Researcher: The target is a 4Fe-4S ferredoxin iron-sulfur binding domain protein.

Target sequence: MWGVSISSRLKIINQARCIGCYSCMMACARTYYKTVSIKNSAIVIRTSGGIENAFVCIVCRACTDPPCAEVCPRNALSKRKGGGVALNKELCDGCEKCMSACIIGAIHMDGEQKAIVCRHCGVCTGFCPHEVLEMIKVEDAGKQNSAASS

Starting minibinder: QREKILKRQDFYFDYLEKYNGKLAKKMKKIYYKLFNKGELSVKEEKRYLRMYKNMMKLLGEENYKKFIKLFQ

Structure prediction before any mutation:
């Protein structure tokens, strides 16, 4: 479901509560692929290791000038109005240049060696039982205000 | 990286066994299938998510916070 624009994007609001249960990744993979394969999830859970290290949830930031689209030699990634990119998998040749271009490491290859990037659909927020993830409006994301009260 | 994730998850499932050992073992089996094979069937995914929700109700927020503190 690739719209020409987005009005909301996925945000990590409480990283410390993540326990690596994979519920968000499974939801993402099942929504856009026929099976539940975590390699087919755009959202990724990682840890640097050990019992003492927190899990890190990695999510595309919906860049307004996405470097991943800029470096794609096949034009498989295109800018969306409001931020982020849309992917045409038929054009993707799996070269991985977009992975290297993403500043936060939010792009990787799916099980077919094609780029996978978050669509900002918000499905995963309904599956996280620990309130790690939330959808925020794009206009709010670009605005820093004293919204501590919100 | 993989070994460290498995150690943390083993400790997590050992913690859950204190609240419901049978449920925790079932959850653990499906979780490690997903981790090792990288995929589940839709039926397995739905079963895991239901079991996870039930376990979190048994555990409760207070015990969840205690668990988080054990690993930080």
């Amino acid at each position: 479901m690739w719209g020409v624009s987005i009005s909301s994007r996925l945000k990590i609001i409480n990283q410390a509560r993540c326990i690596g249960c994979y519920s968000c990744m499974m939801a993402c993979a099942r929504t856009y692929y026929k099976t539940v394969s975590i390699k087919n999830s755009a959202i990724v859970i990682r840890t640097s290791g050990g019992i003492e290290n927190a899990f890190v949830c990695i999510v595309c930031r919906a860049c307004t000038d996405p470097p991943c689209a800029e470096v794609c030699p096949r034009n498989a990634l295109s800018k969306r109005k409001g931020g982020g990119v849309a992917l045409n998998k038929e054009l993707c040749d799996g070269c991985e240049k977009c992975m290297s271009a993403c500043i936060i490491g939010a792009i990787h290859m799916d099980g077919e060696q094609k780029a996978i990037v978050c669509r900002h659909c918000g499905v995963c927020t309904g599956f996280c039982p620990h309130e790690v993830l939330e959808m925020i409006k794009v206009e709010d994301a670009g605005k820093q205000n004293s919204a501590a009260s919100s | 990286q993989r070994e460290k994730i498995l150690k943390r998850q083993d400790f997590y499932f050992d913690y859950l066994e204190k609240y419901n050992g049978k449920l925790a073992k079932k959850m653990k089996k499906i979780y490690y299938k997903l981790f090792n094979k990288g995929e589940l069937s839709v039926k397995e995914e739905k079963r895991y998510l239901r079991m996870y929700k039930n376990m979190m109700k048994l555990l409760g927020e207070e015990n969840y916070k205690k668990f988080i503190k054990l690993f930080q």

All structures and binding effects here are predictions, and none of these binders has been made or tested.

What does Y64F do in the binder's fourth helix?

Modeller: Y64 hydrogen-bonds to the backbone of target R17 and rests against I19 and H130. With phenylalanine, the design is predicted to bind far better and becomes the template. The ring gives up that bond and lies against R17 and H130, while binder Q9 gains a hydrogen bond to the target's I19 backbone. The site may suit a plain ring better than one with a hydroxyl to satisfy.

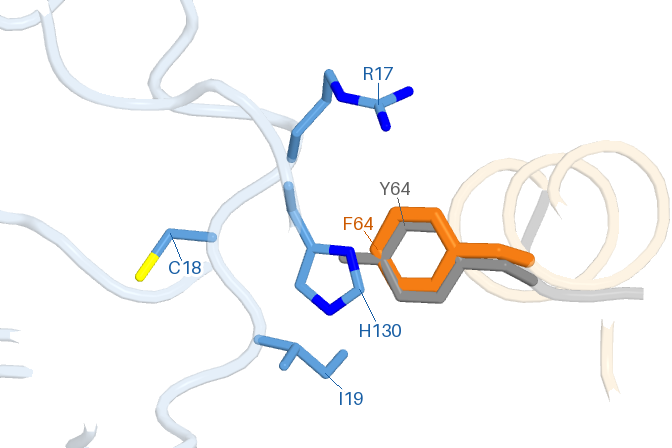
Y64F beside target R17, I19 and H130, with the old side chain gray, the new one orange and target residues blue. Only one of the repeated predictions is pictured each time, with dashes for its possible hydrogen bonds; a bond that most other predictions lack is treated as absent in the text.

Researcher: And L49F, in the third helix?

Modeller: L49 touches target S23 and F127. Predicted affinity is much lower. The ring keeps F127 but loses S23, so it may fit awkwardly in this setting.

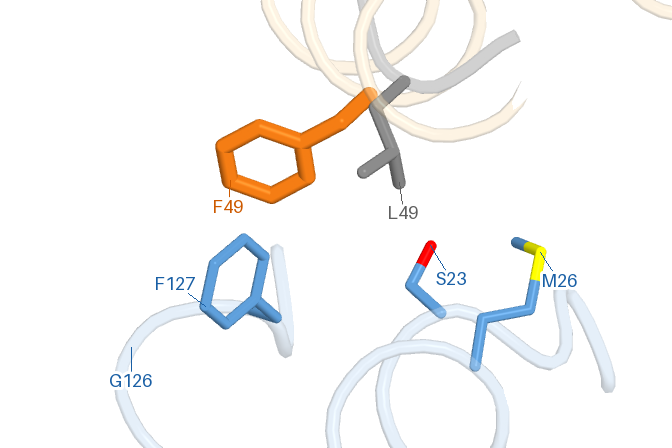
L49F with target S23, M26 and F127.

Researcher: What about K4Q with F64L?

Modeller: K4, in the first helix, lies along target G49 and G50, and F64 meets R17 and H130. The modelled interface deteriorates sharply. Q4 retains both glycine contacts, but L64 reaches only H130. Losing R17 could matter, though so could removing the lysine's charge.

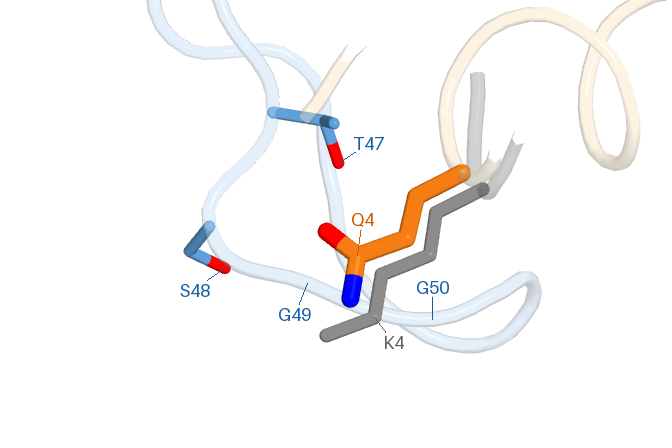
K4Q with target T47, G49 and G50.

Researcher: How do S41A and F64M fare together?

Modeller: Loop residue S41 only grazes target V36, while F64 sits against R17 and H130. This design is predicted to bind much worse, and its position on the target is uncertain. A flexible methionine may replace the ring poorly, but the loop mutation could also be responsible.

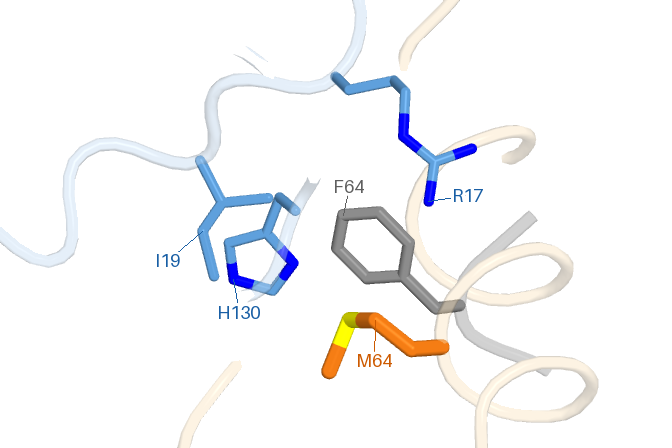
F64M with target R17, I19 and H130.

Researcher: What happens with L40M and F71M?

Modeller: Loop residue L40 touches target V36 and pairs with it backbone to backbone. F71, in the fourth helix, contacts I51 and E52. Predicted affinity falls steeply. M40 keeps the pairing and adds M26, but M71 merely brushes E52 and N53, and binder Y48 loses its hydrogen bond to the C21 backbone. Those losses may outweigh the gain.

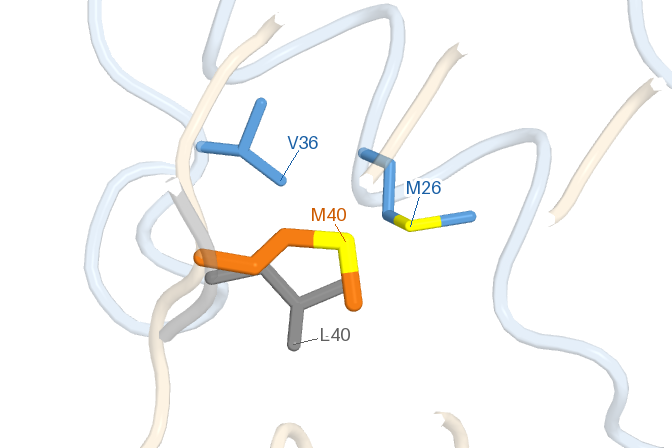
L40M with target M26 and V36.

Researcher: And L34Y, in the second helix?

Modeller: L34 nestles among target Y22, M26 and I38. The design is predicted to bind far worse. Tyrosine keeps those neighbours and adds V36, yet binder K4 loses G49 and Q9 loses its bond to I19. The larger ring may shift the binder at the first helix's expense.

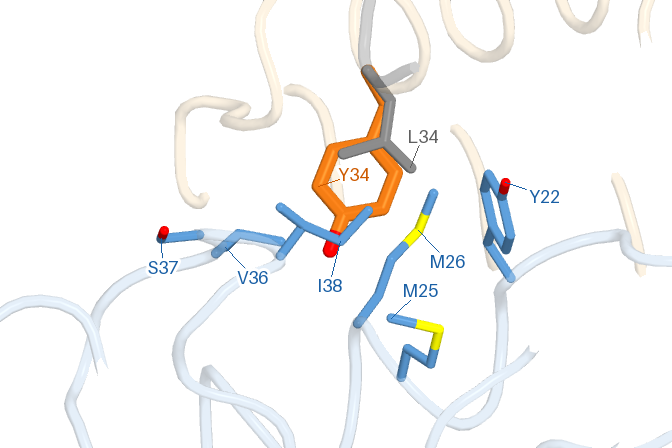
L34Y with target Y22, M26, V36 and I38.

Researcher: What does Q9R do?

Modeller: Q9, in the first helix, hydrogen-bonds to the target's I19 backbone and touches F55. The modelled interface deteriorates badly, leaving no reliable binding arrangement. Arginine is probably too long, or too costly to bury, where a neutral amide fits.

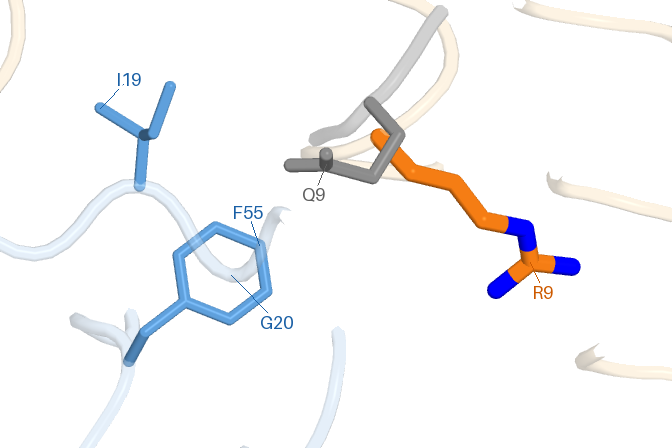
Q9R with target I19, G20 and F55.

Researcher: How about F11W with Y31K?

Modeller: F11, in the first helix, skims target I51. Y31, in the second, lies against C21 and Y22 and hydrogen-bonds to the G20 backbone. Predicted affinity is far lower, and the binder cannot be placed with confidence. Trading an interface ring for a charge is a plausible cause, although tryptophan's bulk may contribute.

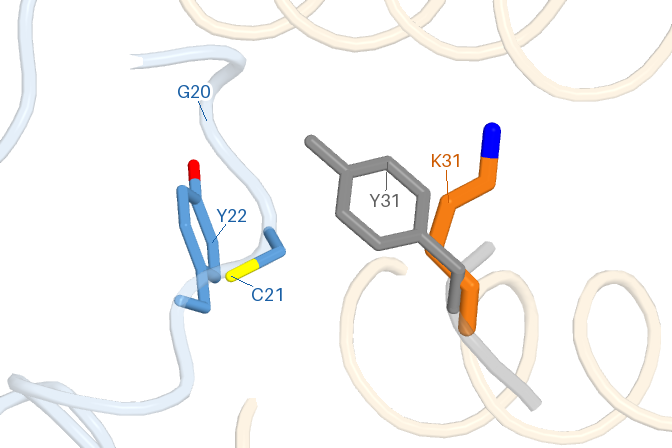
Y31K with target G20, C21 and Y22.

Researcher: And E39Q with F64L?

Modeller: Loop residue E39 touches target S37, and F64 contacts R17 and H130. The pair is predicted to bind much worse, with no dependable placement. Both designs containing L64 lose ground, which suggests the ring matters, though neither isolates it.

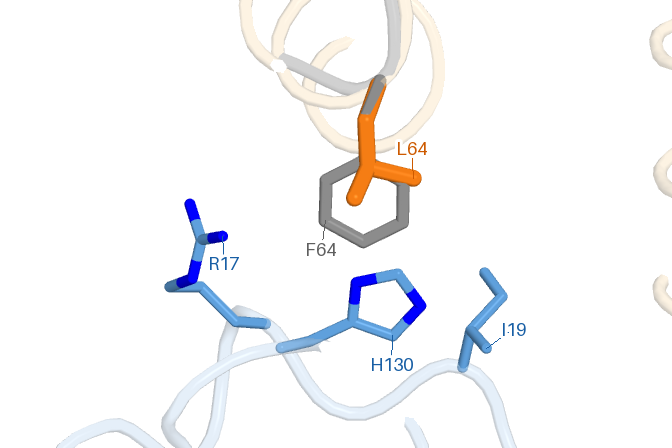
F64L, overlaid on the template's pose, with target R17, I19 and H130.

Researcher: What comes of R8M and V42I?

Modeller: R8, in the first helix, contacts target I51 and F55 and hydrogen-bonds to the N53 backbone. V42, in the third, touches R30. The modelled interface improves, and both mutations enter the template. M8 lies among T47, N53, A54 and F55, I42 stays against R30, and binder K4 gains hydrogen bonds to the S48 and G50 backbones. An uncharged chain may settle better beside F55, but the two mutations' effects cannot be separated.

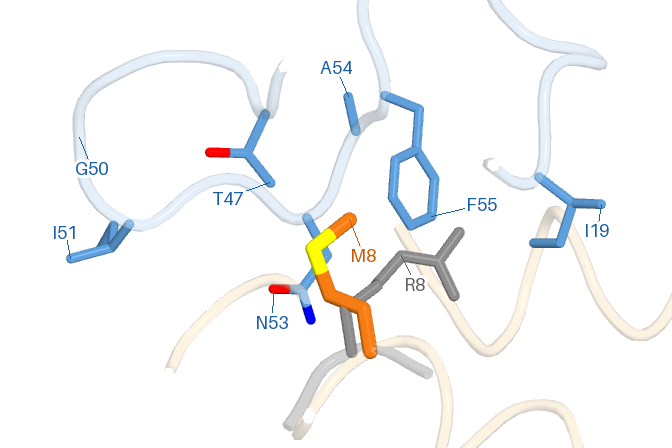
R8M with target T47, I51, N53, A54 and F55.

Researcher: What about K4F, L34Y and F71L together?

Modeller: K4 now touches target T47 and hydrogen-bonds to the backbones of S48, G50 and E52. L34 meets Y22, M26 and I38, while F71 contacts N53 and F55, its backbone bonding to N53. Predicted affinity drops heavily. F4 touches T47 and A54 but cannot make the lysine's bonds, L71 scarcely reaches A54, and Y34 again adds V36. The lost bonds are a likely cost, though no single mutation can be blamed.

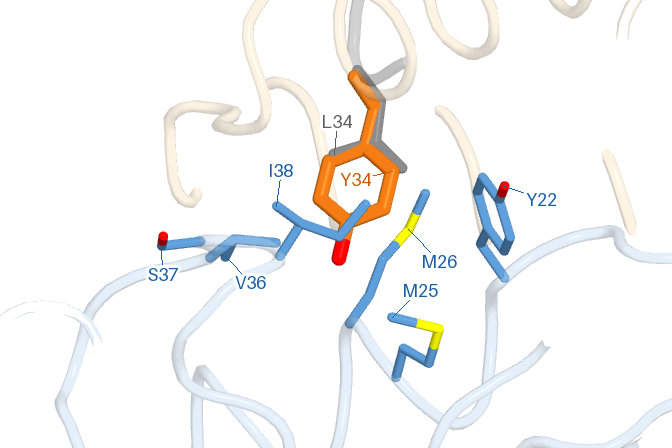
L34Y with target Y22, M26, V36 and I38.

Researcher: And F67N, in the fourth helix?

Modeller: F67 makes only glancing contact with target I19. The design is predicted to bind far worse. N67 has no persistent target contact, but so small a loss explains little. The ring may instead support the binder's own fold.

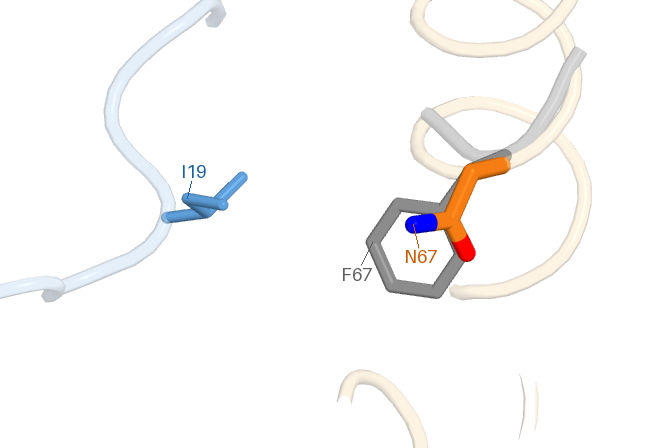
F67N with target I19.

Researcher: How do K4R, E39L and F71Y fare?

Modeller: K4 touches target T47 and bonds to the S48, G50 and E52 backbones. E39 touches S37, and F71 lies against N53 and F55. Predicted affinity is about the same, so the template stays. R4 reproduces the lysine's bonds, L39 keeps S37, and Y71 keeps both neighbours, though without the backbone bond to N53. Preserving a positive donor and a ring probably makes this combination tolerable.

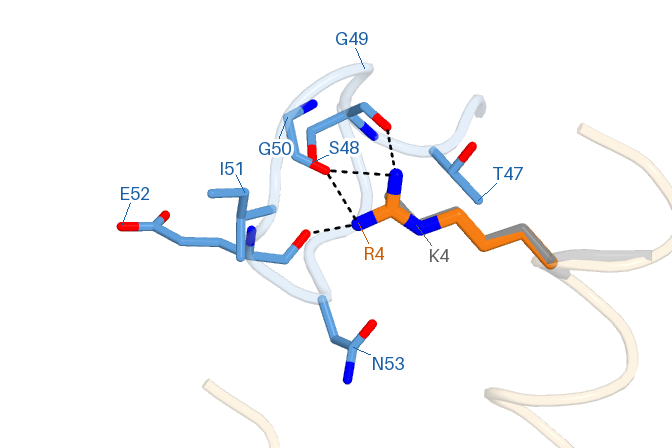
K4R with target T47, S48, G50 and E52.

Researcher: What does F64R do?

Modeller: F64 rests against target R17 and H130. The modelled interface deteriorates greatly. R64 keeps only H130, and binder E61 loses its salt bridge to R17. A positive charge beside that target arginine is probably unwelcome.

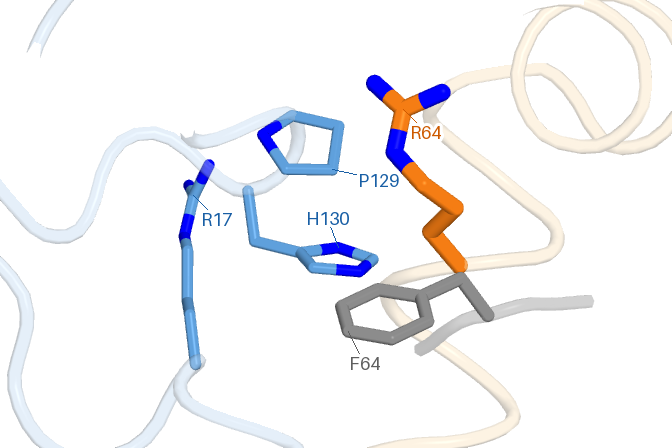
F64R with target R17, P129 and H130.

Researcher: And Y31F with L49F?

Modeller: Y31 bonds to the target's G20 backbone and touches C21 and Y22, while L49 meets S23 and F127. Predicted binding is essentially unchanged, and the template is kept. F31 retains only Y22, so the hydroxyl seems dispensable here. F49 now holds both S23 and F127, unlike in its earlier design, suggesting that its fit depends on the rest of the binder.

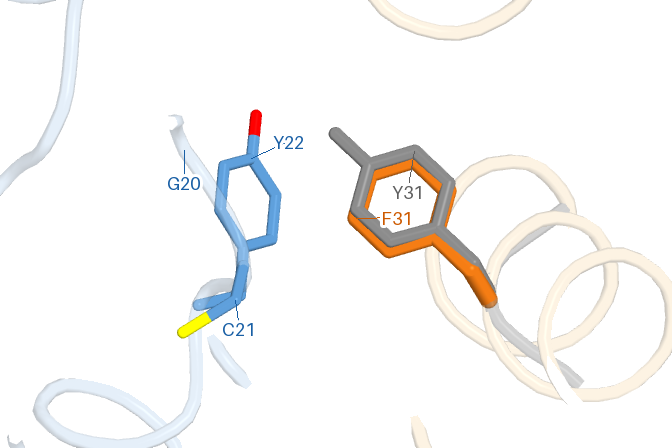
Y31F with target G20, C21 and Y22.

Researcher: What about G38V?

Modeller: G38, in the loop after the second helix, forms a backbone-to-backbone hydrogen bond with target I38. Valine is predicted to bind much worse, and the binder's placement becomes unreliable. A branched side chain probably crowds the contact or disfavors a turn that glycine allows.

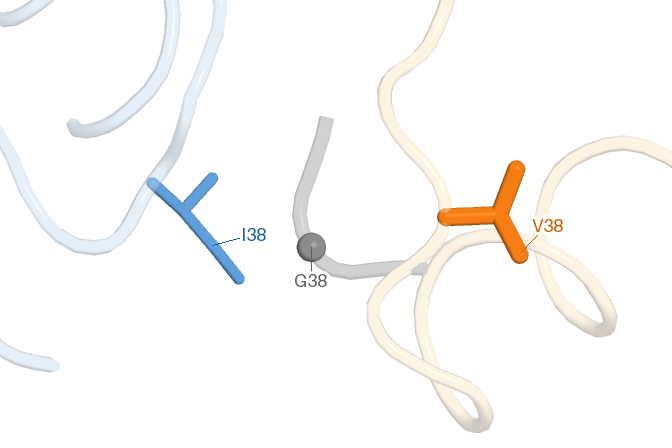
G38V, overlaid on the template's pose, with target I38.

Researcher: How does L34Y do with M56A?

Modeller: L34 contacts target Y22, M26 and I38, and M56, in the third helix, touches H130. Predicted affinity is far lower. Y34 adds V36 and bonds to its backbone, while A56 hardly reaches P129 and H130. Binder L40 loses its own backbone bond to V36, so tyrosine may be displacing the loop, though the alanine's share is unknown.

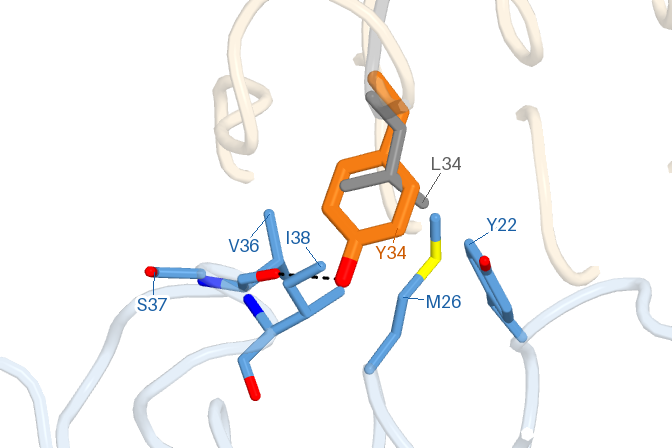
L34Y with target Y22, M26, V36 and I38.

Researcher: And L34Y with L49F?

Modeller: L34 sits among target Y22, M26 and I38, and L49 against S23 and F127. The modelled interface holds roughly level, leaving the template in place. Both rings keep those contacts, Y34 adds V36, and binder L40 gains M26. Each mutation is costly alone in an earlier template, and the contacts do not explain why the pair is tolerated.

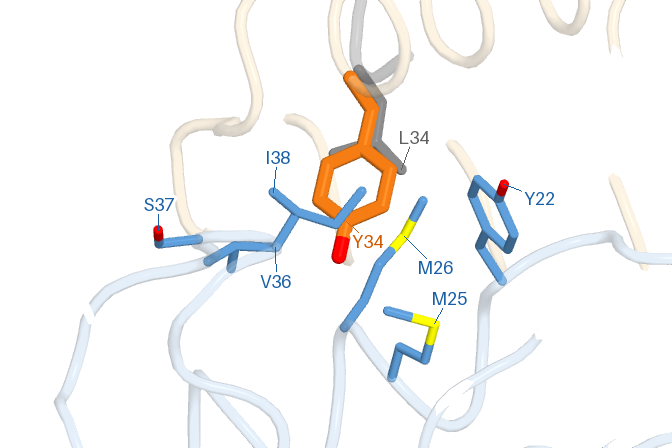
L34Y with target Y22, M26, V36 and I38.

Researcher: What about Y31F, L49F and M56A together?

Modeller: Y31 engages target G20, C21 and Y22, L49 touches S23 and F127, and M56 meets H130. This design is predicted to bind better and becomes the template. F31 keeps Y22, A56 makes only faint contact, and F49 now lies along F127, C128 and P129. Since the two phenylalanines without M56A make little difference, the alanine tips the balance here, perhaps by letting the third helix settle differently.

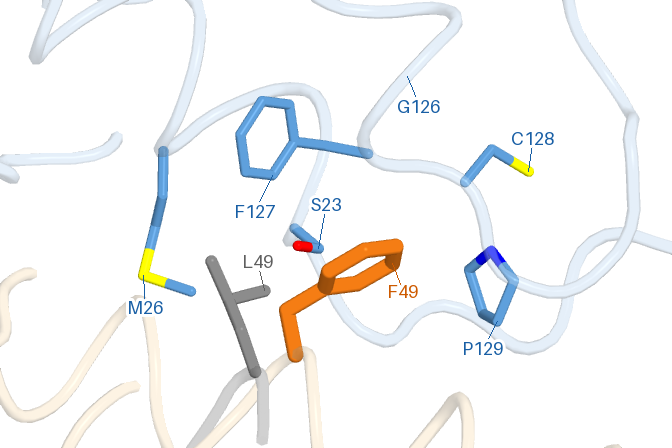
L49F with target S23, F127, C128 and P129.

Researcher: Which design is best overall?

Modeller: That one, carrying R8M, Y31F, V42I, L49F, M56A and Y64F. It is predicted to bind far better than the start, with a confidently modelled interface.

Final sequence: QREKILKMQDFYFDYLEKYNGKLAKKMKKIFYKLFNKGELSIKEEKRYFRMYKNMAKLLGEENFKKFIKLFQ

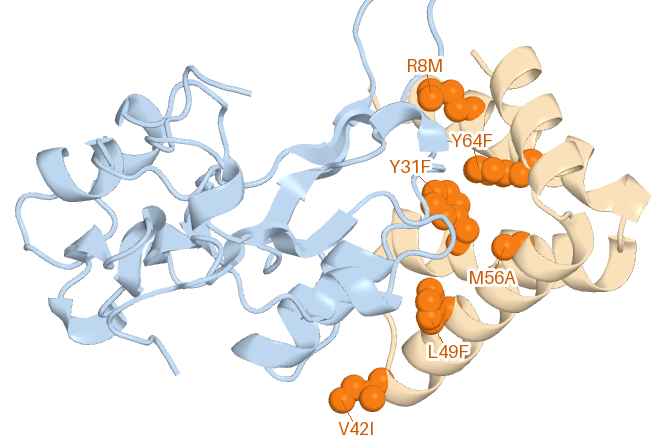
The final complex, with the target pale blue, the binder pale orange and side chains that differ from the start as orange spheres.

Researcher: What does this target want from a binder?

Modeller: The predictions favor nonpolar packing supported by hydrogen bonds to the target's backbone. In the binder's first helix, that means lysine or arginine at 4 for the S48 to E52 loop, methionine at 8 near F55, and glutamine at 9 for the I19 backbone. The second helix suits an aromatic ring at 31 against Y22, and leucine is the safer choice at 34. Glycine at 38 and leucine at 40 support backbone pairing with target I38 and V36.

In the third helix, phenylalanine at 49 is favored together with F31 and a small residue at 56. Binder Y48 and Y52 cover target C21, and E45 and E61 form salt bridges with R30 and R17, though none of these is varied. The fourth helix favors phenylalanine at 64 and 67, and probably a ring at 71.

The predictions argue against arginine at 9 or 64, valine at 38 and asparagine at 67. They also discourage adding bulk at 34 or 49 in isolation, since extra contacts in one place can come with losses elsewhere.